The target was a carrier domain-containing protein from Rhodobacterales, with the sequence: MPENTVSDQAMRAFLRSSVARIAKRPVEEIDDETPIQDYGLTSLEVVILSGSLEDEFGLEIDPALVFEFRTIDLVCERLAGDRG

The starting binder was a nanobody of 125 residues: QVQLVETGGGLVQAGGSLRLSCAASGRTSSIYMMAWFRQAPGTEREFVALIFRTGFRLYADSVKGRFVISRDNDKNMAYLQMNSLKSEDTAIYYCGAPLRPRSYPTTIEEVLDYWGQGTQVTVSS

The site was largely helical, with a hydrophobic patch (target Leu44, Val47, Ile48, Pro63, Ala64 and Phe67) and charged residues including target Arg21, Glu54 and Asp55. The nanobody's CDR2 loop and framework Phe47 covered much of the patch, CDR1 met target Gly51, and CDR3 reached target Arg21, Leu44, Ile48 and Asp55. Numbering is sequential along each chain and follows no antibody scheme.

All structures and effects on binding were computed rather than measured. In each round, a script made one or more swaps in the running best, which at first was the starting nanobody.

## Round 1: positions 31, 52 and 104

The predicted consequence of p.Ile31Phe + p.Phe52Leu + p.Tyr104Arg was weakened binding. Binder Phe52 had rested on target Val47 and Pro63, and binder Tyr104 on target Arg21, while position 31 had no steady contact. The variant could not be placed reliably, and no single swap could be blamed.

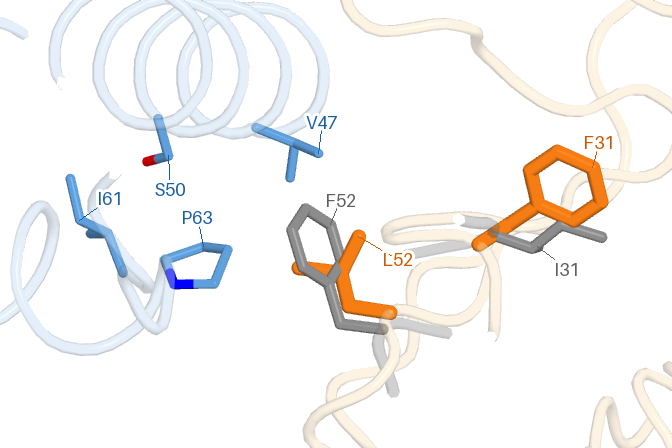
Swaps p.Phe52Leu and p.Ile31Phe, with old side chains in gray, new ones in orange, and target Val47, Ser50, Ile61 and Pro63 in blue. Each close-up shows one of several predicted models, with close polar atoms joined by dashes; the text counts only contacts that most of the models share.

## Round 2: position 50

The computed outcome of p.Leu50Gln was a large loss of binding. Binder Leu50 had lain against target Val47, and the glutamine variant found no convincing pose. A polar amide probably sat poorly against a side chain that offers no hydrogen bonds.

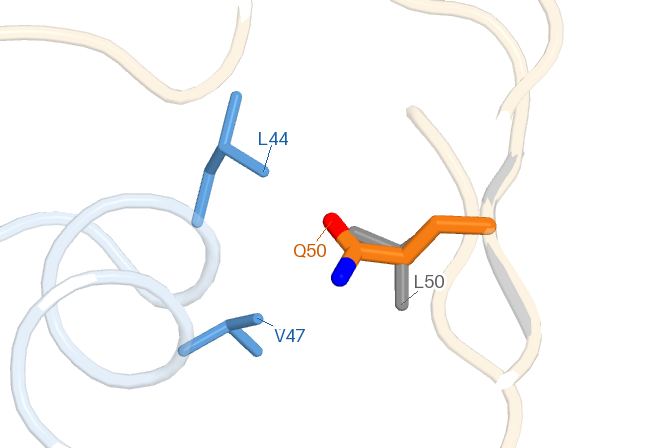
Swap p.Leu50Gln, laid onto the earlier pose, with target Leu44 and Val47.

## Round 3: position 32

Introducing p.Tyr32Thr made predicted binding weaker. Binder Tyr32 had covered target Gly51, and with threonine the pose became uncertain. Glycine leaves a helix surface open to a flat ring, and threonine may have been too short to reach it.

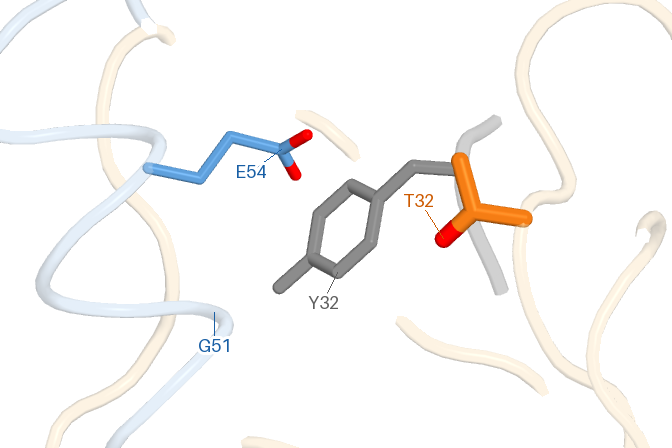
Swap p.Tyr32Thr with target Gly51 and Glu54.

## Round 4: positions 50, 56 and 105

As for p.Leu50Tyr + p.Phe56Ser + p.Pro105Asn, the nanobody was predicted to bind far worse. The original residues had together covered target Val47, Ile48, Pro63, Ala64 and Phe67. No dependable complex emerged, plausibly because so much nonpolar packing was disturbed at once.

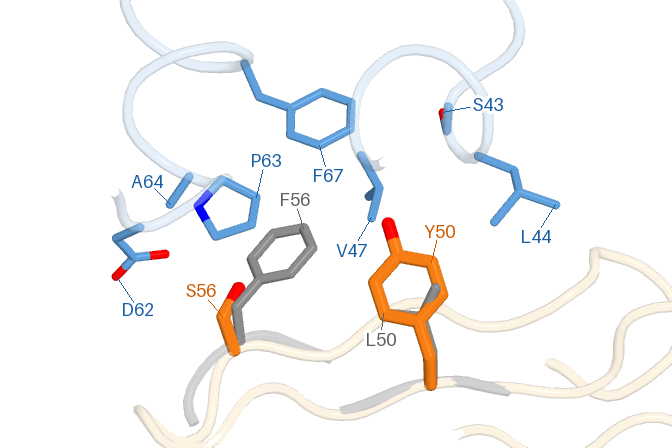
Swaps p.Phe56Ser and p.Leu50Tyr, laid onto the earlier pose, with target Leu44, Val47, Pro63 and Phe67.

## Round 5: positions 54, 104 and 105

When p.Thr54His + p.Tyr104Val + p.Pro105Tyr was put into the binder, predicted affinity fell sharply. These positions had touched target Asp62, Arg21 and Ile48, respectively, but their new contacts could not be established. Losing proline may have loosened CDR3, although that swap was not isolated.

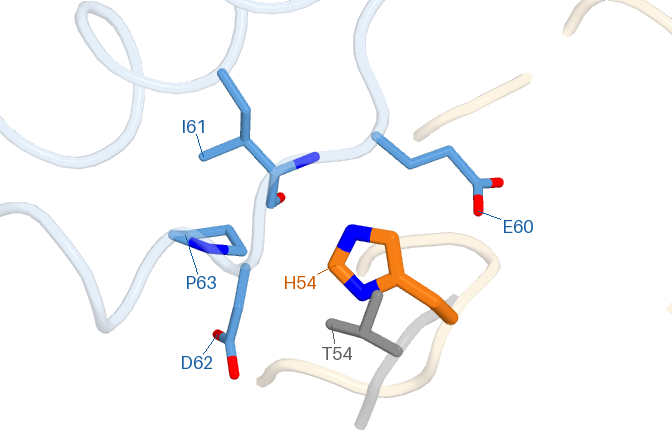
Swap p.Thr54His with target Glu60, Asp62 and Pro63.

## Round 6: position 32

The modelled consequence of p.Tyr32Trp was weakened binding. The tyrosine's contact with target Gly51 gave way to an ill-defined pose. Since both a smaller and a larger residue had fared worse, the position seemed sensitive to shape.

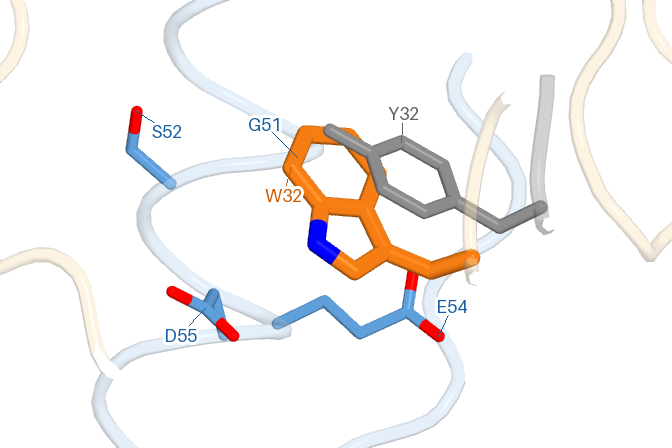
Swap p.Tyr32Trp with target Gly51, Glu54 and Asp55.

## Round 7: position 100

The outcome of p.Arg100His was no real change in predicted binding. Either side chain only grazed target Asp55, suggesting a peripheral position. Binder Arg53 lost its salt bridge to target Glu60 without evident cost, and the starting design remained the running best.

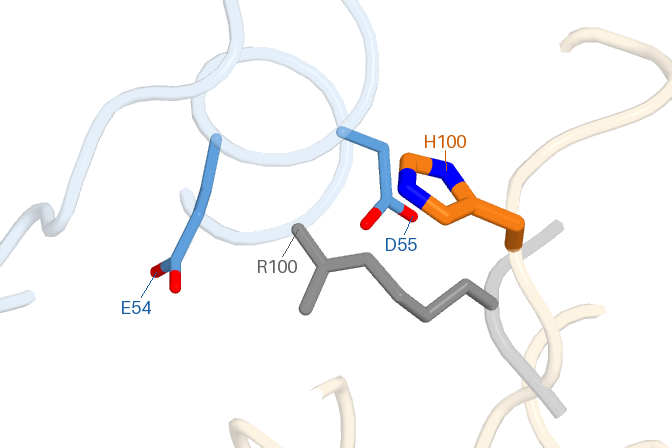
Swap p.Arg100His with target Glu54 and Asp55.

## Round 8: positions 98, 104 and 106

Together, p.Pro98Val + p.Tyr104Arg + p.Thr106Asp made predicted binding stronger, and all three were carried forward. Where threonine had simply leaned on target Arg21, binder Asp106 formed a salt bridge. Binder Arg104 kept the backbone hydrogen bond to that arginine but lost the tyrosine's packing, and position 98 still had no steady contact.

Elsewhere, binder Tyr32 gained a hydrogen bond to target Glu54, binder Pro101 settled against target Gly51 and Glu54, and binder Arg53 lost its salt bridges. The new charge pairing may have helped, but the credit could not be divided.

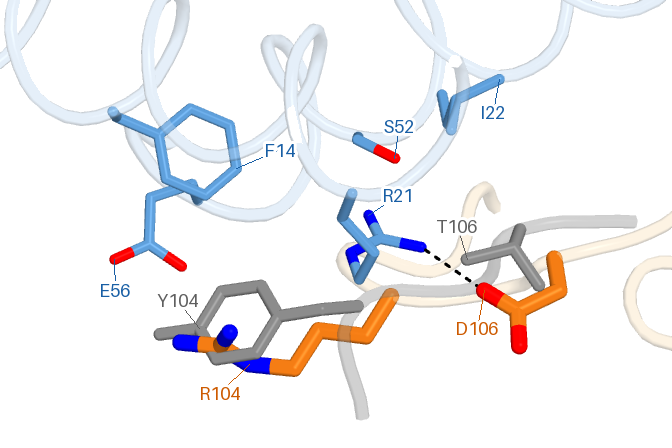
Swaps p.Tyr104Arg and p.Thr106Asp with target Phe14, Arg21 and Glu56.

## Round 9: position 52

With p.Phe52Leu, the nanobody was predicted to bind better, and the swap was kept. Leucine retained the contact with target Pro63 but not Val47. Binder Ser103 gained packing against target Phe14, while binder Tyr32 and Pro101 loosened their hold on target Glu54. The smaller side chain perhaps let the interface reseat. In hindsight, p.Ile31Phe became the likeliest liability in round 1, though the background differed.

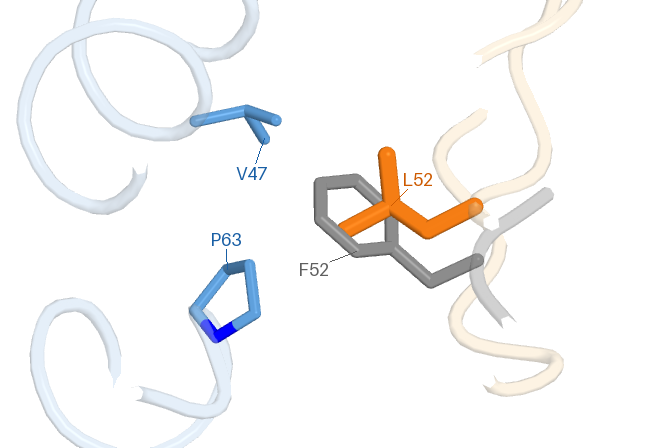
Swap p.Phe52Leu with target Val47 and Pro63.

## Round 10: position 102

When p.Arg102Thr was introduced, predicted affinity fell. The backbone hydrogen bond to target Ser52 survived, and binder Asp106 regained a salt bridge to target Arg21 that had lapsed in the running best. The contacts therefore did not explain the loss.

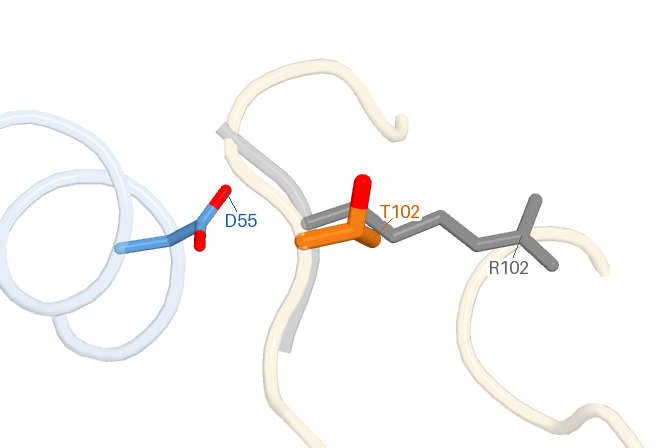
Swap p.Arg102Thr with target Asp55.

## Round 11: positions 101, 103 and 104

The expected consequence of p.Pro101Leu + p.Ser103Ala + p.Arg104Asn was weakened binding. Binder Ser103 had nestled against target Phe14, Asp55 and Glu56, with backbone hydrogen bonds to target Ser52 and Asp55, and alanine kept only the bond to Ser52. Binder Pro105 also lost its backbone bond to target Arg21. New contacts, including binder Leu101 with target Ile48 and binder Asn104 with target Arg21, apparently did not compensate.

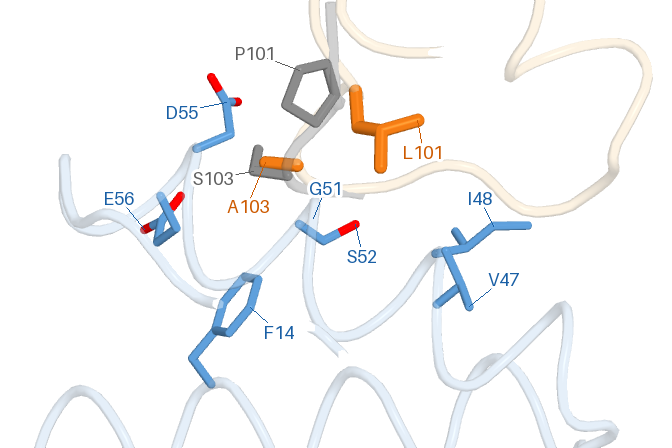
Swaps p.Ser103Ala and p.Pro101Leu with target Phe14, Ile48, Ser52 and Asp55.

## Round 12: positions 103, 104 and 108

The predicted outcome of p.Ser103His + p.Arg104Glu + p.Ile108Phe was a loss of binding. Histidine added a hydrogen bond to target Asp55 but lost the backbone bond to target Ser52. Glutamate only brushed target Arg21, and phenylalanine held target Ile48 while giving up Leu44. Either lost contact, or the added negative charge near an acidic surface, could have contributed.

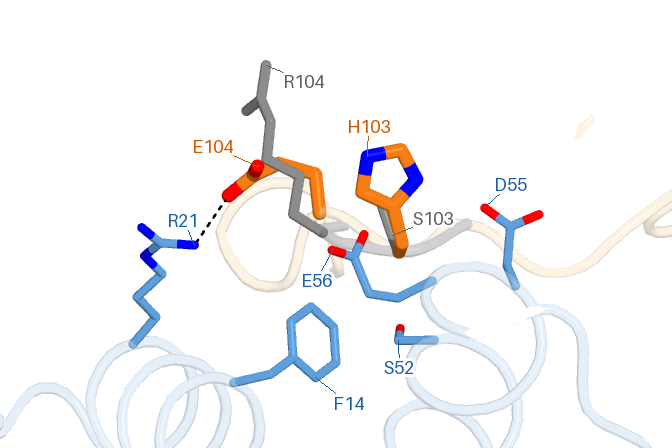
Swaps p.Ser103His and p.Arg104Glu with target Arg21, Ser52, Asp55 and Glu56.

## Round 13: position 52

Introducing p.Leu52Trp made computed binding weaker. Tryptophan kept target Pro63, reached target Val47 and Gly51, and hydrogen-bonded to the backbone of target Ile61, while further polar contacts appeared elsewhere. These gains did not account for the result, but leucine had now outperformed two aromatic residues, suggesting that bulk carried a cost here.

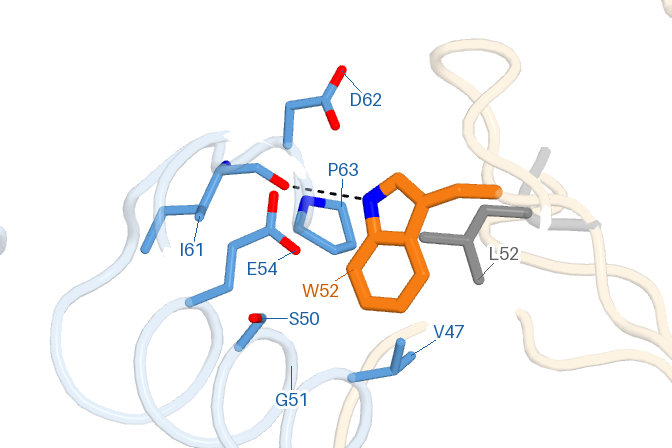
Swap p.Leu52Trp with target Val47, Gly51, Ile61 and Pro63.

## Round 14: position 56

As for p.Phe56Tyr, the nanobody was predicted to bind about as well as before, and phenylalanine stayed. Both rings covered target Val47, Pro63, Ala64 and Phe67, so the hydroxyl seemed to be tolerated without adding anything.

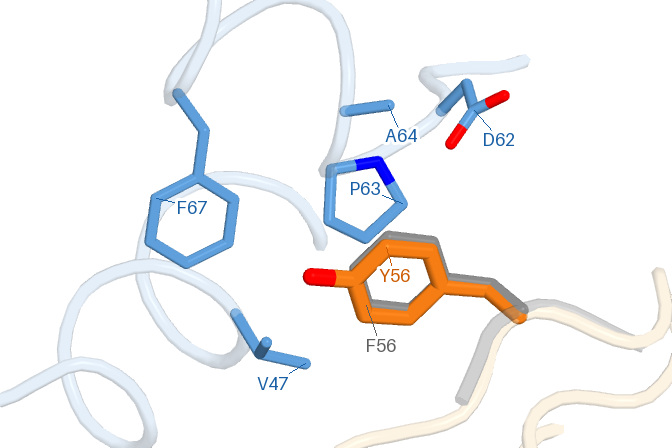
Swap p.Phe56Tyr with target Val47, Pro63, Ala64 and Phe67.

## Round 15: position 54

When p.Thr54Asn was put into the binder, predicted affinity rose, giving a new running best. Threonine by now had no steady contact, whereas asparagine lightly touched target Asp62. An amide can suit an acidic neighbour or stabilize a turn, but so faint a contact left the reason uncertain.

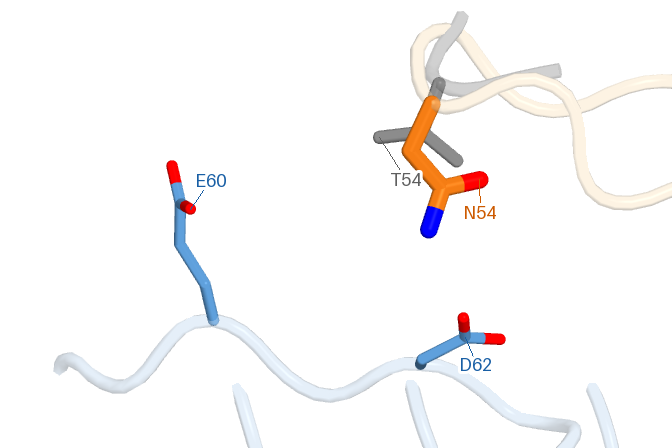
Swap p.Thr54Asn with target Glu60 and Asp62.

## Round 16: positions 52, 58 and 105

The predicted consequence of p.Leu52Phe + p.Leu58Met + p.Pro105Tyr was greatly weakened binding. In the running best, binder Leu52 had touched target Val47 and Pro63, binder Leu58 had met target Ser43 and Leu44, and the backbone of binder Pro105 had hydrogen-bonded to target Arg21. The variant had no trustworthy pose. It reversed a favorable swap and, like rounds 4 and 5, removed this proline, and either change may have mattered.

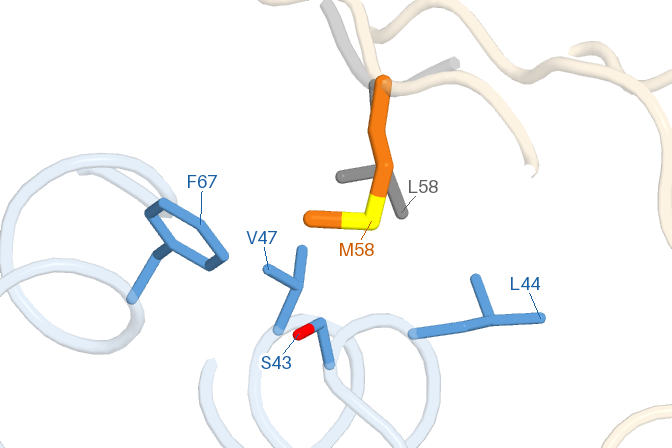
Swap p.Leu58Met with target Ser43, Leu44, Val47 and Phe67.

## Round 17: position 112

The computed outcome of p.Leu112Phe was a gain in binding, and the swap was retained. Neither residue touched the target consistently, so the contacts offered no explanation. The ring may have supported CDR3 from within the nanobody.

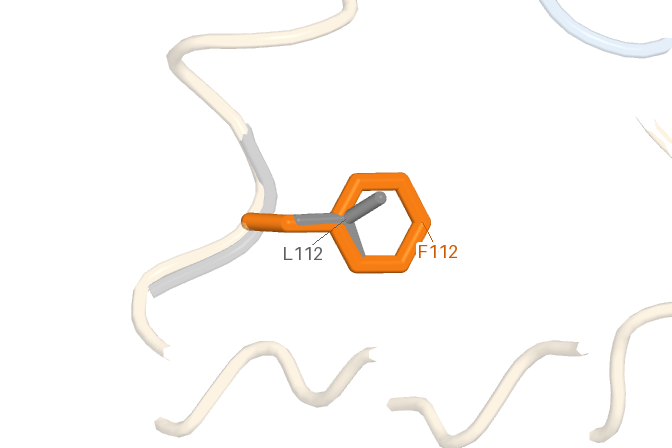
Swap p.Leu112Phe, with no target residue near enough to be drawn.

## Round 18: positions 32, 58 and 102

Together, p.Tyr32Lys + p.Leu58Ile + p.Arg102Asp made predicted binding far weaker. The tyrosine had skimmed the helix around target Gly51, the leucine had met target Ser43 and Leu44, and the arginine had made a backbone hydrogen bond to target Ser52. The new pose was unresolved. Aspartate may have been repelled by target Asp55, but the swaps could not be separated.

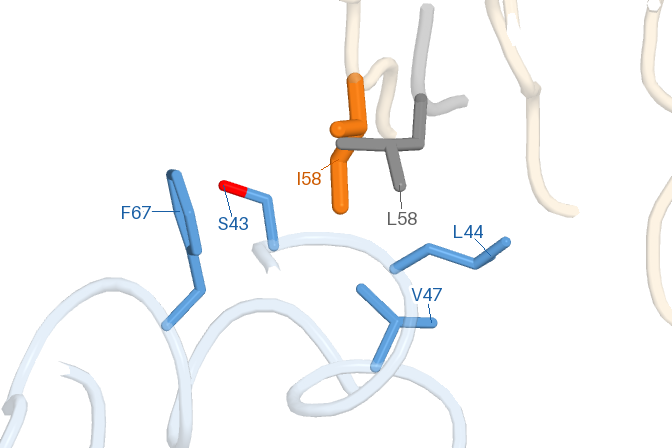
Swap p.Leu58Ile with target Ser43, Leu44, Val47 and Phe67.

## Round 19: positions 28, 33 and 104

With p.Thr28Ala + p.Met33Arg + p.Arg104Asp, the nanobody was predicted to bind far worse. Binder Arg104 had formed a salt bridge with target Glu56 and lain against target Phe14 and Arg21, despite the latter's like charge. Aspartate only grazed target Arg21 and Ser52.

Binder Arg33 hydrogen-bonded to target Ser50 and the backbone of target Val47, which methionine had scarcely reached, but binder Leu52 lost its contact with that valine. Position 28 had no steady contact either way. The lost salt bridge and a charge intruding on the hydrophobic patch were both plausible causes.

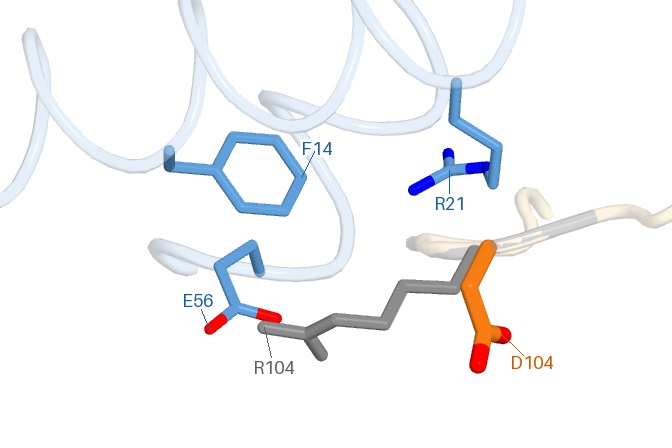
Swap p.Arg104Asp with target Phe14, Arg21 and Glu56.

## The resulting design

The best design overall came from round 17 and carried p.Phe52Leu + p.Thr54Asn + p.Pro98Val + p.Tyr104Arg + p.Thr106Asp + p.Leu112Phe. It was predicted to bind far better than the start, through a confidently modelled interface.

Its sequence was: QVQLVETGGGLVQAGGSLRLSCAASGRTSSIYMMAWFRQAPGTEREFVALILRNGFRLYADSVKGRFVISRDNDKNMAYLQMNSLKSEDTAIYYCGAVLRPRSRPDTIEEVFDYWGQGTQVTVSS

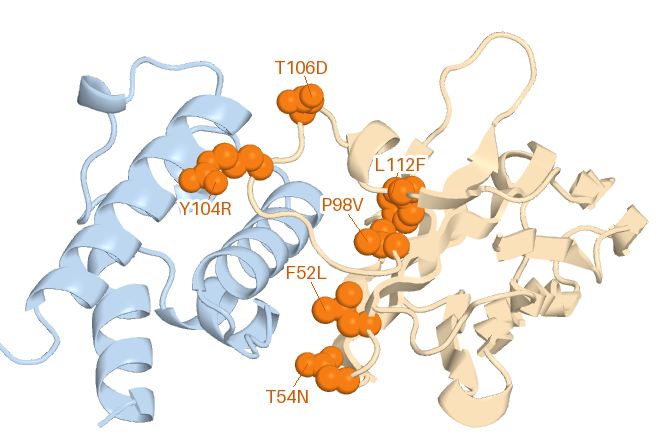
The whole final complex, with the target in pale blue, the binder in pale orange and side chains that differ from the start as orange spheres.

The predictions favored nonpolar cover for the target's hydrophobic patch. Binder Phe47, Leu58 and Ile108 met target Leu44, binder Leu50, Leu52 and Phe56 met target Val47, and binder Ile108 and Val111 met target Ile48. In the binder, position 52 did best with leucine, whereas position 56 accepted phenylalanine or tyrosine.

On the polar side, they favored a CDR3 with Pro101 against target Gly51, and Arg102 and Ser103 making backbone hydrogen bonds to target Ser52. Binder Arg104 paired with target Glu56, though it was never tested alone, while the salt bridge of binder Asp106 came and went. Binder Asn54 and Phe112 each helped with little or no direct contact.

The predictions argued against glutamine at binder position 50, aromatic bulk at 52, and the replacements tried for Tyr32 and Arg102. Less certainly, because the evidence came from combined swaps, they also disfavored an acidic residue at binder position 104 and the loss of binder Ser103 or Pro105.